# A nanobody against an archaeal UPF0033 domain

The target, a UPF0033 domain-containing protein from a Candidatus Bathyarchaeota archaeon: MSIKFEKIGEGHFLLEILGYTCPYPTLYTVKTLSKLSSGDLLEVVTDSRPSCETIPQTVEKKGYKVLGVTQIGKALWKMTIKI

The starting nanobody: QVQLVESGGGLVQAGDSLRLSCAASGRTSSIVDMAWFRQAPGKEREFVAAIELIFEITYYADSVRGRFTISKDNAKNTVNLRMNSLKSEDTAIYYCAAARFPLLSDYITESQFNYWGQGTQVTVSS

Computed backbone of the complex, before any changes:
């Protein structure tokens, strides 16, 4: 299990959440978004398949925009969220 | 596989300040939050303060709010507890703790923490 958060460019951040089950990837994604500024991009990487549905649904209800969800490896998904 | 090592305990007088430190080593990528708990003689161990390692959001027990400050220094996975305006009721063994799971609320209990240090004694004389 690990959580990693890092800046990968100007206004561009990566949150990697591995080995956690629901609801932790979604809850930590929401917490992370609250710390970022309007116009920032957050890439969320997780190995939780259920989170591929719950993260987009939850963050869009909170007014953030999901730009995409892609599988980037075996059991690994990336979601891009605009603040 | 995470080791926590506390330091900075000692004997001080009421009104004094003291700084505790907790260094984490080993598989530290598996911890997300750290906290201090304390146990006075004859009492249950109680929450003192917590910090989220990524965002440095802090949490305090009501009994220490405004007097104690938890912080993360630039060294990875090292936290400090600065204790100001110490009182005799602050006398306790202070334990550092680390969690593998994020704190979900300001209701913080021992059971949320997976790793514990050996404890360091703080004694406040009047």
């Amino acid at each position: 299990m690990s959580i990693k958060f890092e800046k990968i460019g100007e206004g561009h951040f990566l949150l990697e959440i591995l080995g956690y089950t629901c609801p932790y990837p979604t809850l930590y994604t929401v917490k992370t978004l609250s710390k970022l500024s309007s116009g920032d991009l957050l890439e969320v990487v997780t190995d939780s398949r259920p989170s591929c549905e719950t993260i987009p649904q939850t963050v869009e209800k909170k007014g953030y925009k999901v730009l995409g969800v892609t599988q980037i490896g075996k059991a690994l998904w990336k979601m891009t969220i605009k603040i | 596989q995470v080791q926590l090592v506390e330091s900075g305990g000692g004997l001080v007088q009421a009104g004094d300040s003291l700084r505790l430190s907790c260094a984490a080593s080993g598989r530290t990528s598996s911890i997300v939050d750290m906290a201090w708990f304390r146990q006075a003689p004859g009492k249950e161990r109680e929450f003192v303060a917590a910090i989220e390692l990524i965002f440095e959001i802090t949490y305090y027990a009501d009994s220490v709010r405004g007097r104690f400050t938890i912080s993360k220094d630039n060294a990875k996975n090292t936290v400090n507890l600065r204790m100001n305006s110490l009182k005799s009721e602050d006398t306790a063994i202070y334990y550092c703790a680390a969690a593998r799971f994020p704190l979900l609320s300001d209701y913080i209990t021992e059971s949320q923490f997976n790793y514990w240090g050996q404890g360091t004694q703080v004694t406040v004389s009047s």

The site on the target comprised helical residues Tyr24, Tyr28, Lys31, Thr32 and Lys35, strand residues Ser2, Ile3 and Phe5, and loop residues Met1 and Tyr20. Numbering is sequential along each chain, without an antibody scheme. Every structure and outcome here was computed, and none was tested experimentally. All mutations were in the binder, and each variant was built on and compared with the best design so far, called the reference.

## CDR3 and its surroundings

The first variant combined Phe101Glu and Asp106Glu. Phe101 lay against target Met1, Tyr20 and Tyr24, while Asp106 had no steady contact. Of the two designs, the reference was predicted to be the far better binder. The variant had no reliable placement, perhaps because a carboxylate suited that aromatic patch poorly.

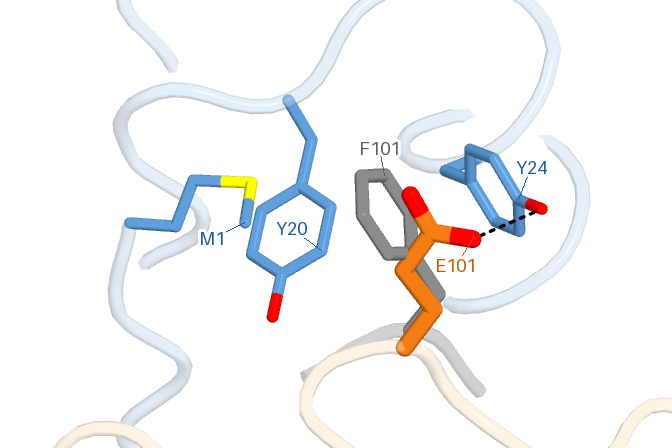
Phe101Glu beside target Met1, Tyr20 and Tyr24, with the old side chain gray, the new one orange and target residues blue. Throughout, dashed lines are the polar contacts of just the one model drawn; the description keeps to bonds found in a majority of the models.

Tyr107Asp replaced a residue with no lasting target contact. With it installed, the binder was predicted to be about equivalent, and the reference stayed. Asp107 also made no steady contact, although binder Phe55 gained one with target Lys31.

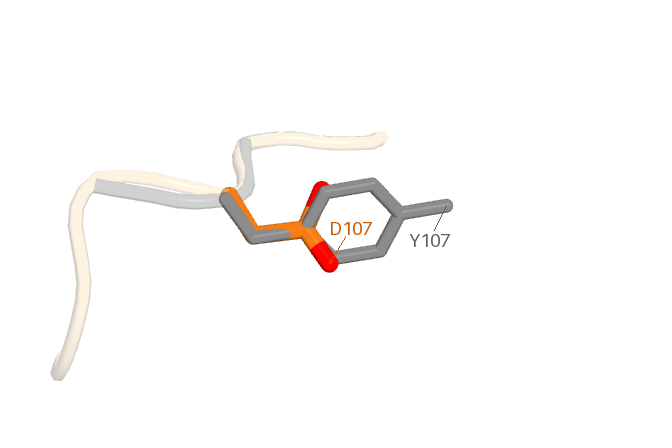
Tyr107Asp, with no target residue near enough to draw.

Glu52Gln, Arg100Thr, Phe101Asn and Tyr107Ser came together. Glu52 formed a salt bridge with target Lys31, Arg100 touched target Met1 and made a backbone hydrogen bond to Tyr20, and Phe101 and Tyr107 sat as before. The set shifted predicted binding sharply for the worse. No dependable pose emerged, and no single mutation could be blamed.

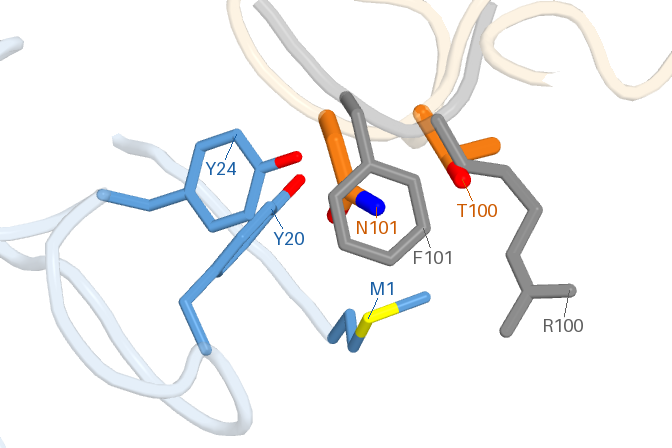
Phe101Asn and Arg100Thr near target Met1, Tyr20 and Tyr24.

Asp33Asn in CDR1 was paired with Leu103Phe. Asp33 had no steady contact, and Leu103 only grazed target Lys31. The reference was the better predicted binder of the two. The variant's position was uncertain, and the sparse original contacts did not explain the loss.

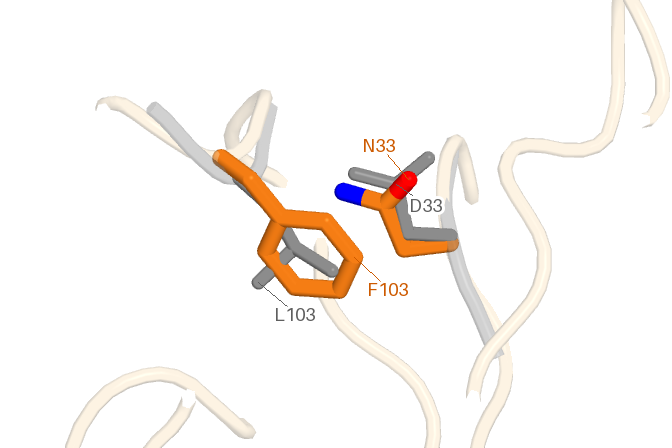
Leu103Phe and Asp33Asn, with no target residue close enough to show.

The next variant carried Arg27His, Ile54Asn, Arg100Lys and Phe101Trp. Arg27 brushed target Met1, Ile54 rested on target Ile3, Phe5 and Tyr28, and the other two lay by target Met1 and Tyr20. With these installed, the binder was predicted to be far inferior. It could not be placed with confidence; putting polar asparagine on a hydrophobic patch was one possible cause.

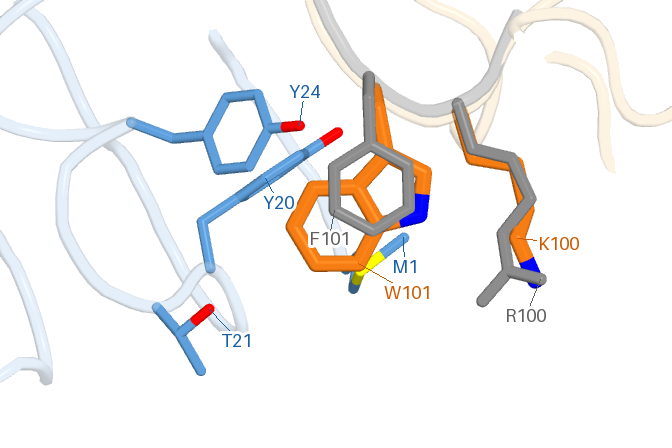
Phe101Trp and Arg100Lys near target Met1, Tyr20, Thr21 and Tyr24.

## Charge in and around CDR1 and CDR2

Glu52Met removed the carboxylate paired with target Lys31. It moved predicted binding strongly in the unfavorable direction. No trustworthy pose remained, suggesting that the salt bridge anchored the complex and that a nonpolar chain could not replace it.

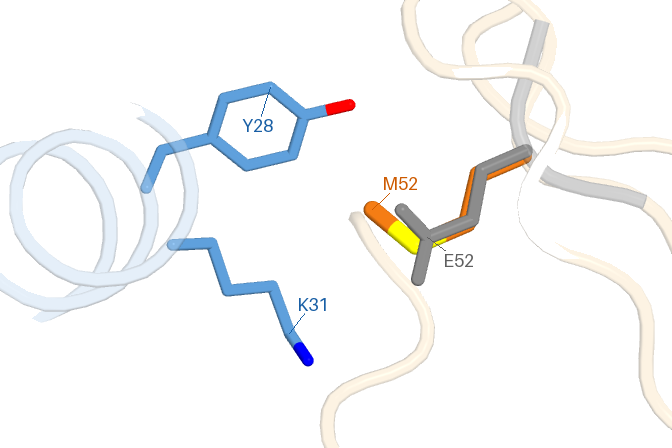
Glu52Met beside target Tyr28 and Lys31.

Ser30Glu changed a CDR1 residue that lightly touched target Met1 and Tyr20. The variant was the better predicted binder of the two and became the reference. Glu30 made the same faint contacts, which left the gain unexplained.

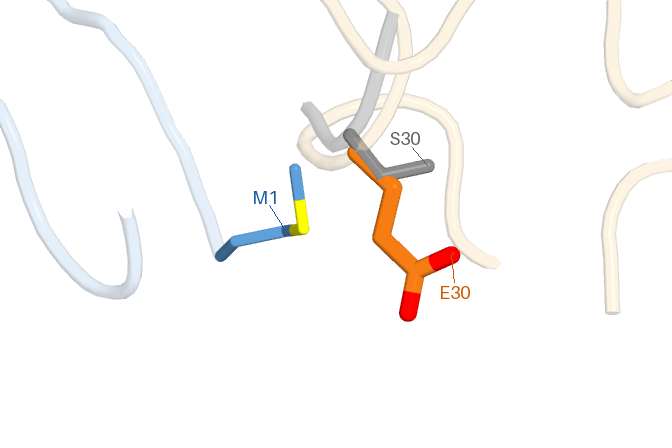
Ser30Glu near target Met1.

Ile57Asp was combined with Phe101Arg. Ile57 skimmed target Lys31 and Lys35, while Phe101 covered target Met1, Tyr20 and Tyr24. With both installed, the binder was predicted to be superior, and both were carried forward. Asp57 formed salt bridges with the two lysines, and Arg101 retained only the contact with target Tyr24. Charge pairing plausibly helped, but neither mutation was tried alone.

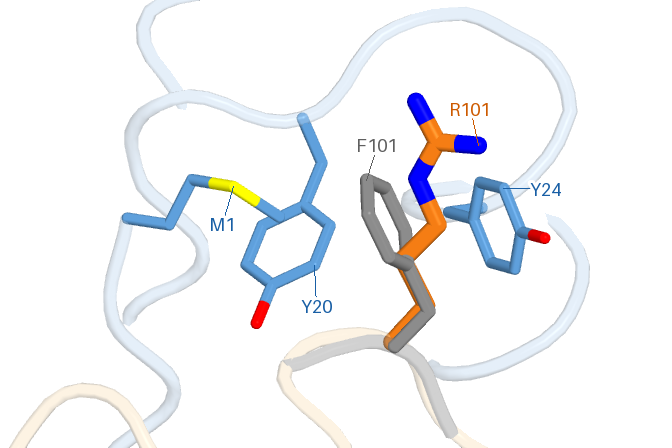
Phe101Arg beside target Met1, Tyr20 and Tyr24.

## Position 55 and the helical face

Phe55Trp enlarged a CDR2 ring nestled among target Phe5, Tyr28, Lys31, Thr32 and Lys35. It shifted predicted binding unfavorably. Trp55 kept the other contacts but hydrogen-bonded to target Tyr28 instead of packing against it. The larger ring may have fitted less well with the surrounding loops as they then stood.

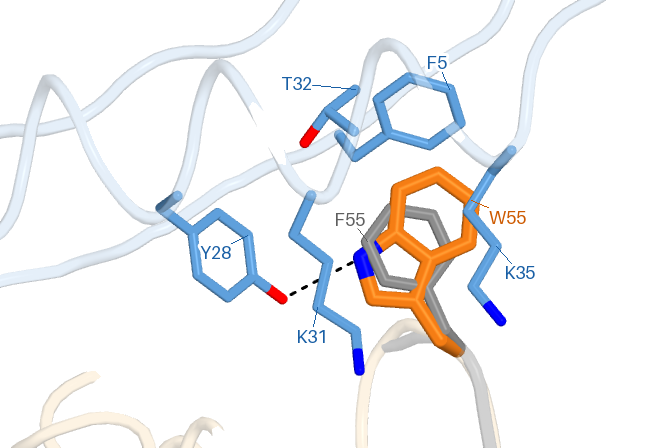
Phe55Trp among target Phe5, Tyr28, Lys31, Thr32 and Lys35.

Phe55Trp was then joined by Arg100Gly, which removed the side chain lying on target Met1. Of the two designs, the reference was by far the better predicted binder. Trp55 lay against target Tyr28 but lost Phe5, while Gly100 kept the backbone bond to target Tyr20 but lost Met1. Both losses may have contributed.

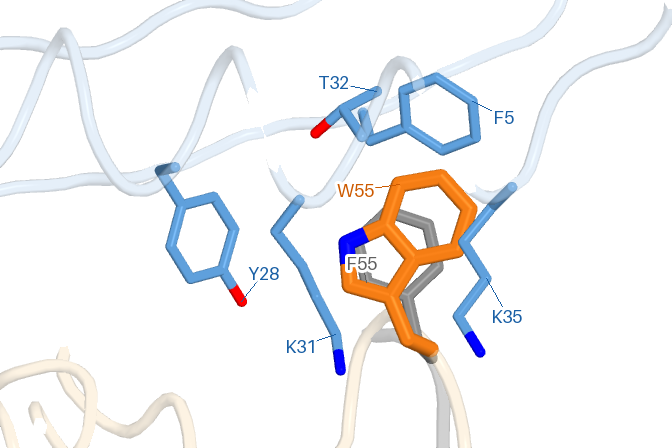
Phe55Trp, from the variant with Arg100Gly, near target Phe5, Tyr28, Lys31, Thr32 and Lys35.

Another variant combined Phe55Tyr, Arg100Lys, Pro102Leu and Leu104Ile. Phe55 and Arg100 sat as before, Pro102 touched target Ile3, Tyr24 and Tyr28, and Leu104 met target Tyr24 and Leu27. The resulting binder was predicted to be much inferior. Tyr55 hydrogen-bonded to target Thr32 and the Tyr28 backbone but left Phe5, and Lys100 preserved the arginine's contacts. Leu102 lay against target Tyr28 and Lys31, with a backbone bond to Tyr28, while Ile104 lost steady contact and binder Ile54 left Tyr28. The new hydrogen bonds apparently did not repay the lost packing.

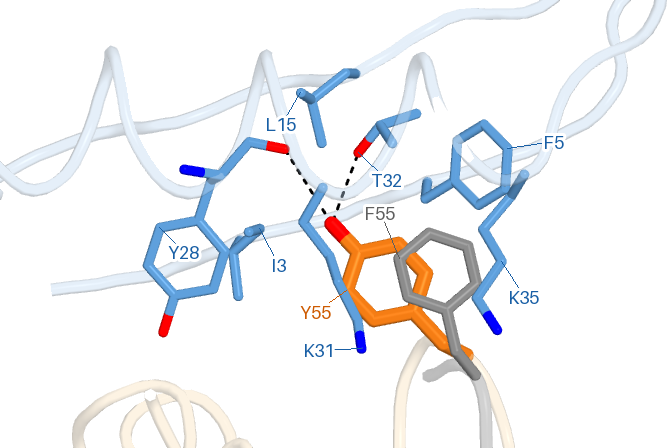
Phe55Tyr near target Ile3, Phe5, Tyr28, Lys31, Thr32 and Lys35.

## The loops around the target's tyrosines

Glu30Ser, Glu52Gln, Arg101Glu and Ser105Asp were made together. Glu30 grazed target Met1 and Tyr20, Glu52 paired with target Lys31, Arg101 leaned on target Tyr24, and Ser105 had no steady contact. The combination lowered predicted binding greatly. Gln52 only brushed the lysine, Glu101 touched and hydrogen-bonded to target Tyr24, and binder Pro102 lost target Ile3; contacts at 30 and 105 were unchanged. The broken salt bridge was a likely contributor, given the Glu52Met result.

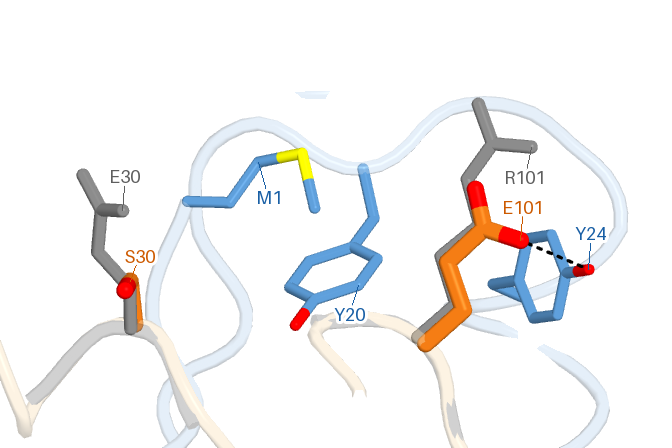
Arg101Glu and Glu30Ser near target Met1, Tyr20 and Tyr24.

Pro102Gly removed the rigid ring set against target Ile3, Tyr24 and Tyr28. The reference was much the better predicted binder. Gly102 made only a backbone hydrogen bond to target Tyr28. Binder Arg101 gained target Tyr20, and Leu103 gained target Tyr28 and Lys31, but binder Val32, Ile54 and Phe55 lost target Ile3, Tyr28 and Phe5, respectively. The proline seemed to support packing across all three loops in this background.

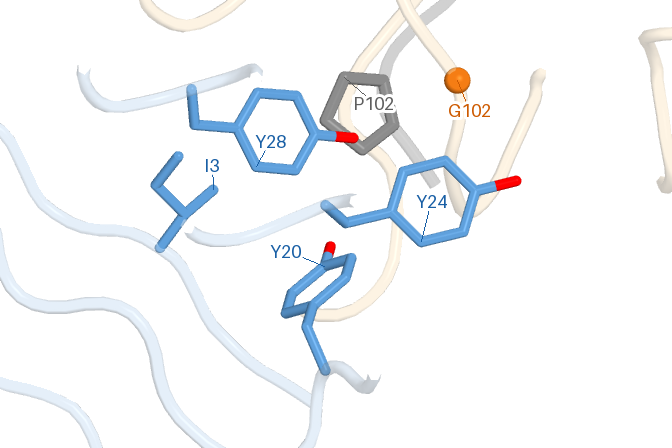
Pro102Gly beside target Ile3, Tyr20, Tyr24 and Tyr28.

Phe55Trp returned with Tyr107Asp, pairing the ring on the helical face with a position lacking steady contact. With these installed, the binder was predicted to be inferior. Trp55 again traded packing against target Tyr28 for a hydrogen bond, and Asp107 found no partner, so the result resembled Phe55Trp alone.

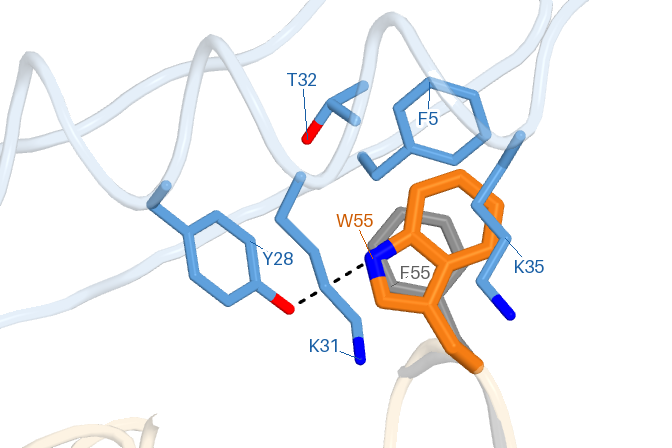
Phe55Trp, from the variant with Tyr107Asp, among target Phe5, Tyr28, Lys31, Thr32 and Lys35.

Arg100Gly alone altered the residue that touched target Met1 and bonded to Tyr20. It shifted predicted binding for the worse. The backbone hydrogen bond survived, so the cost probably came from the lost Met1 contact or a more flexible loop.

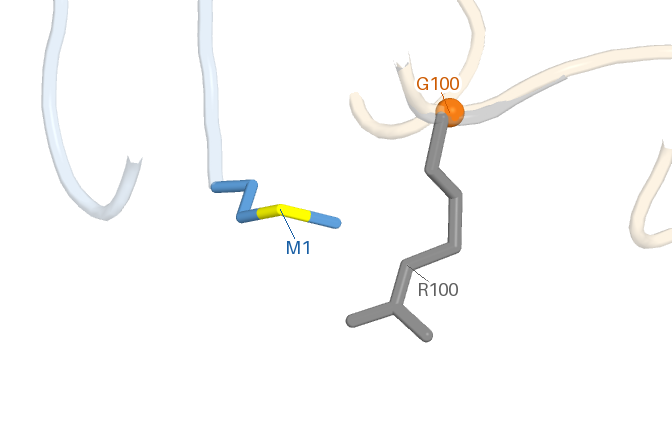
Arg100Gly next to target Met1.

## The patch around target Ile3

Val32Ile was combined with Phe55Trp, Arg100Gly and Pro102Gly. Binder Val32 touched target Ile3, Phe55 lay against target Phe5 and the helical face, Arg100 met target Met1 and Tyr20, and Pro102 met target Ile3, Tyr24 and Tyr28. Of the two designs, the variant was the better predicted binder, and it became the reference.

Ile32 reached both target Ile3 and Tyr28. Trp55 lay against target Ile3, Tyr28, Lys31 and Lys35 and hydrogen-bonded to Thr32, while Gly100 and Gly102 made backbone bonds to target Tyr20 and Tyr28. Binder Leu103 gained target Lys31, whereas Ile54 lost target Tyr28 and Leu104 lost target Tyr24 and Leu27. Three of these mutations had each been unfavorable alone, so their effects were not simply additive. Perhaps the larger side chains filled space freed by a more pliable CDR3, though Val32Ile was never isolated.

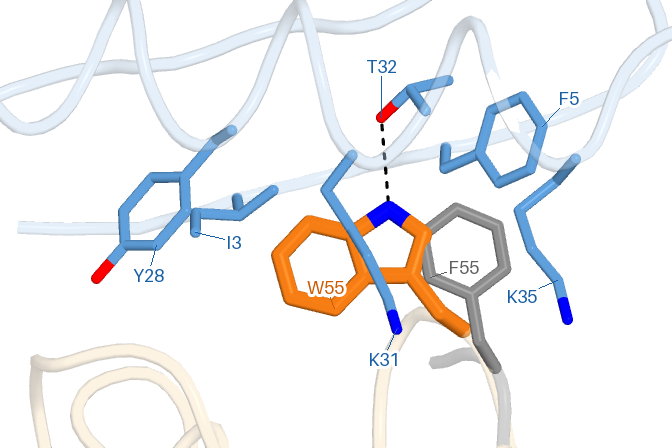
Phe55Trp, from the variant with Val32Ile, near target Ile3, Phe5, Tyr28, Lys31, Thr32 and Lys35.

Ile54Val shortened a side chain resting on target Ile3 and Phe5. With it installed, the binder was predicted to be roughly equivalent, and the reference stayed. Val54 kept both contacts, suggesting that the extra carbon mattered little.

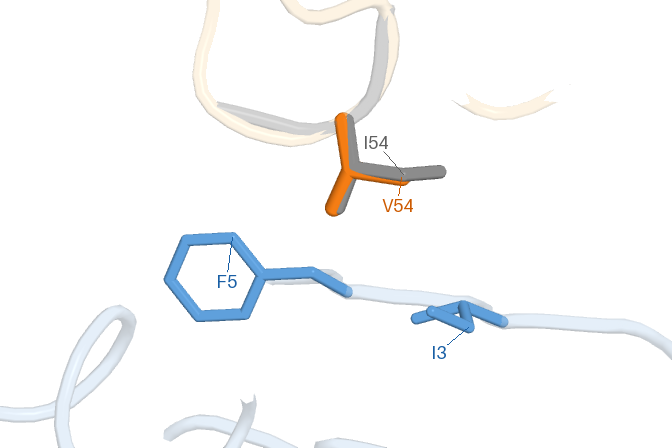
Ile54Val beside target Ile3 and Phe5.

## What the target wants

The best design carried Ser30Glu, Val32Ile, Phe55Trp, Ile57Asp, Arg100Gly, Phe101Arg and Pro102Gly. It had a confidently modelled interface and was predicted to bind far better than the starting nanobody.

Its sequence: QVQLVESGGGLVQAGDSLRLSCAASGRTSEIIDMAWFRQAPGKEREFVAAIELIWEDTYYADSVRGRFTISKDNAKNTVNLRMNSLKSEDTAIYYCAAAGRGLLSDYITESQFNYWGQGTQVTVSS

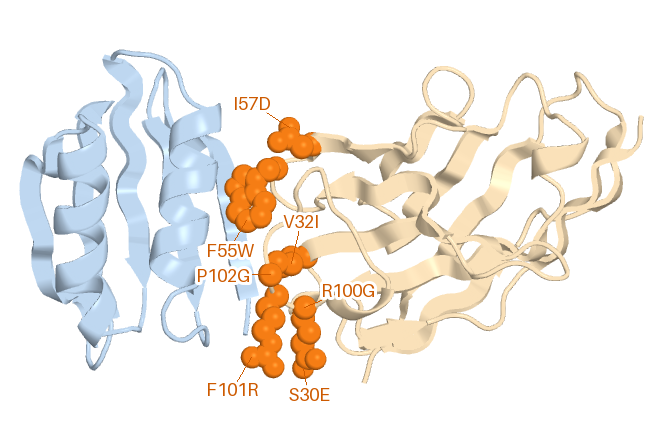
The final complex, with the target pale blue, the binder pale orange and side chains that differ from the start as orange spheres.

The predictions favored acidic binder residues facing the target's lysines: Glu52 at Lys31, and Asp57 at Lys31 and Lys35. They favored branched hydrophobic side chains at binder positions 32 and 54 over target Ile3, and an aromatic ring at 55 against the helical face. In CDR3, the preferred design placed Arg101 on target Tyr20 and Tyr24 and Leu103 on target Tyr28 and Lys31, with backbone hydrogen bonds from 100 and 102. Glu30 was also favored, for no evident reason.

The predictions argued against removing the charge at 52. Glutamate at 101 and asparagine at 54 appeared only in much poorer variants, though always alongside other mutations. Trp55, Gly100 and Gly102 were favored only together and with Ile32; introduced singly, each weakened predicted binding.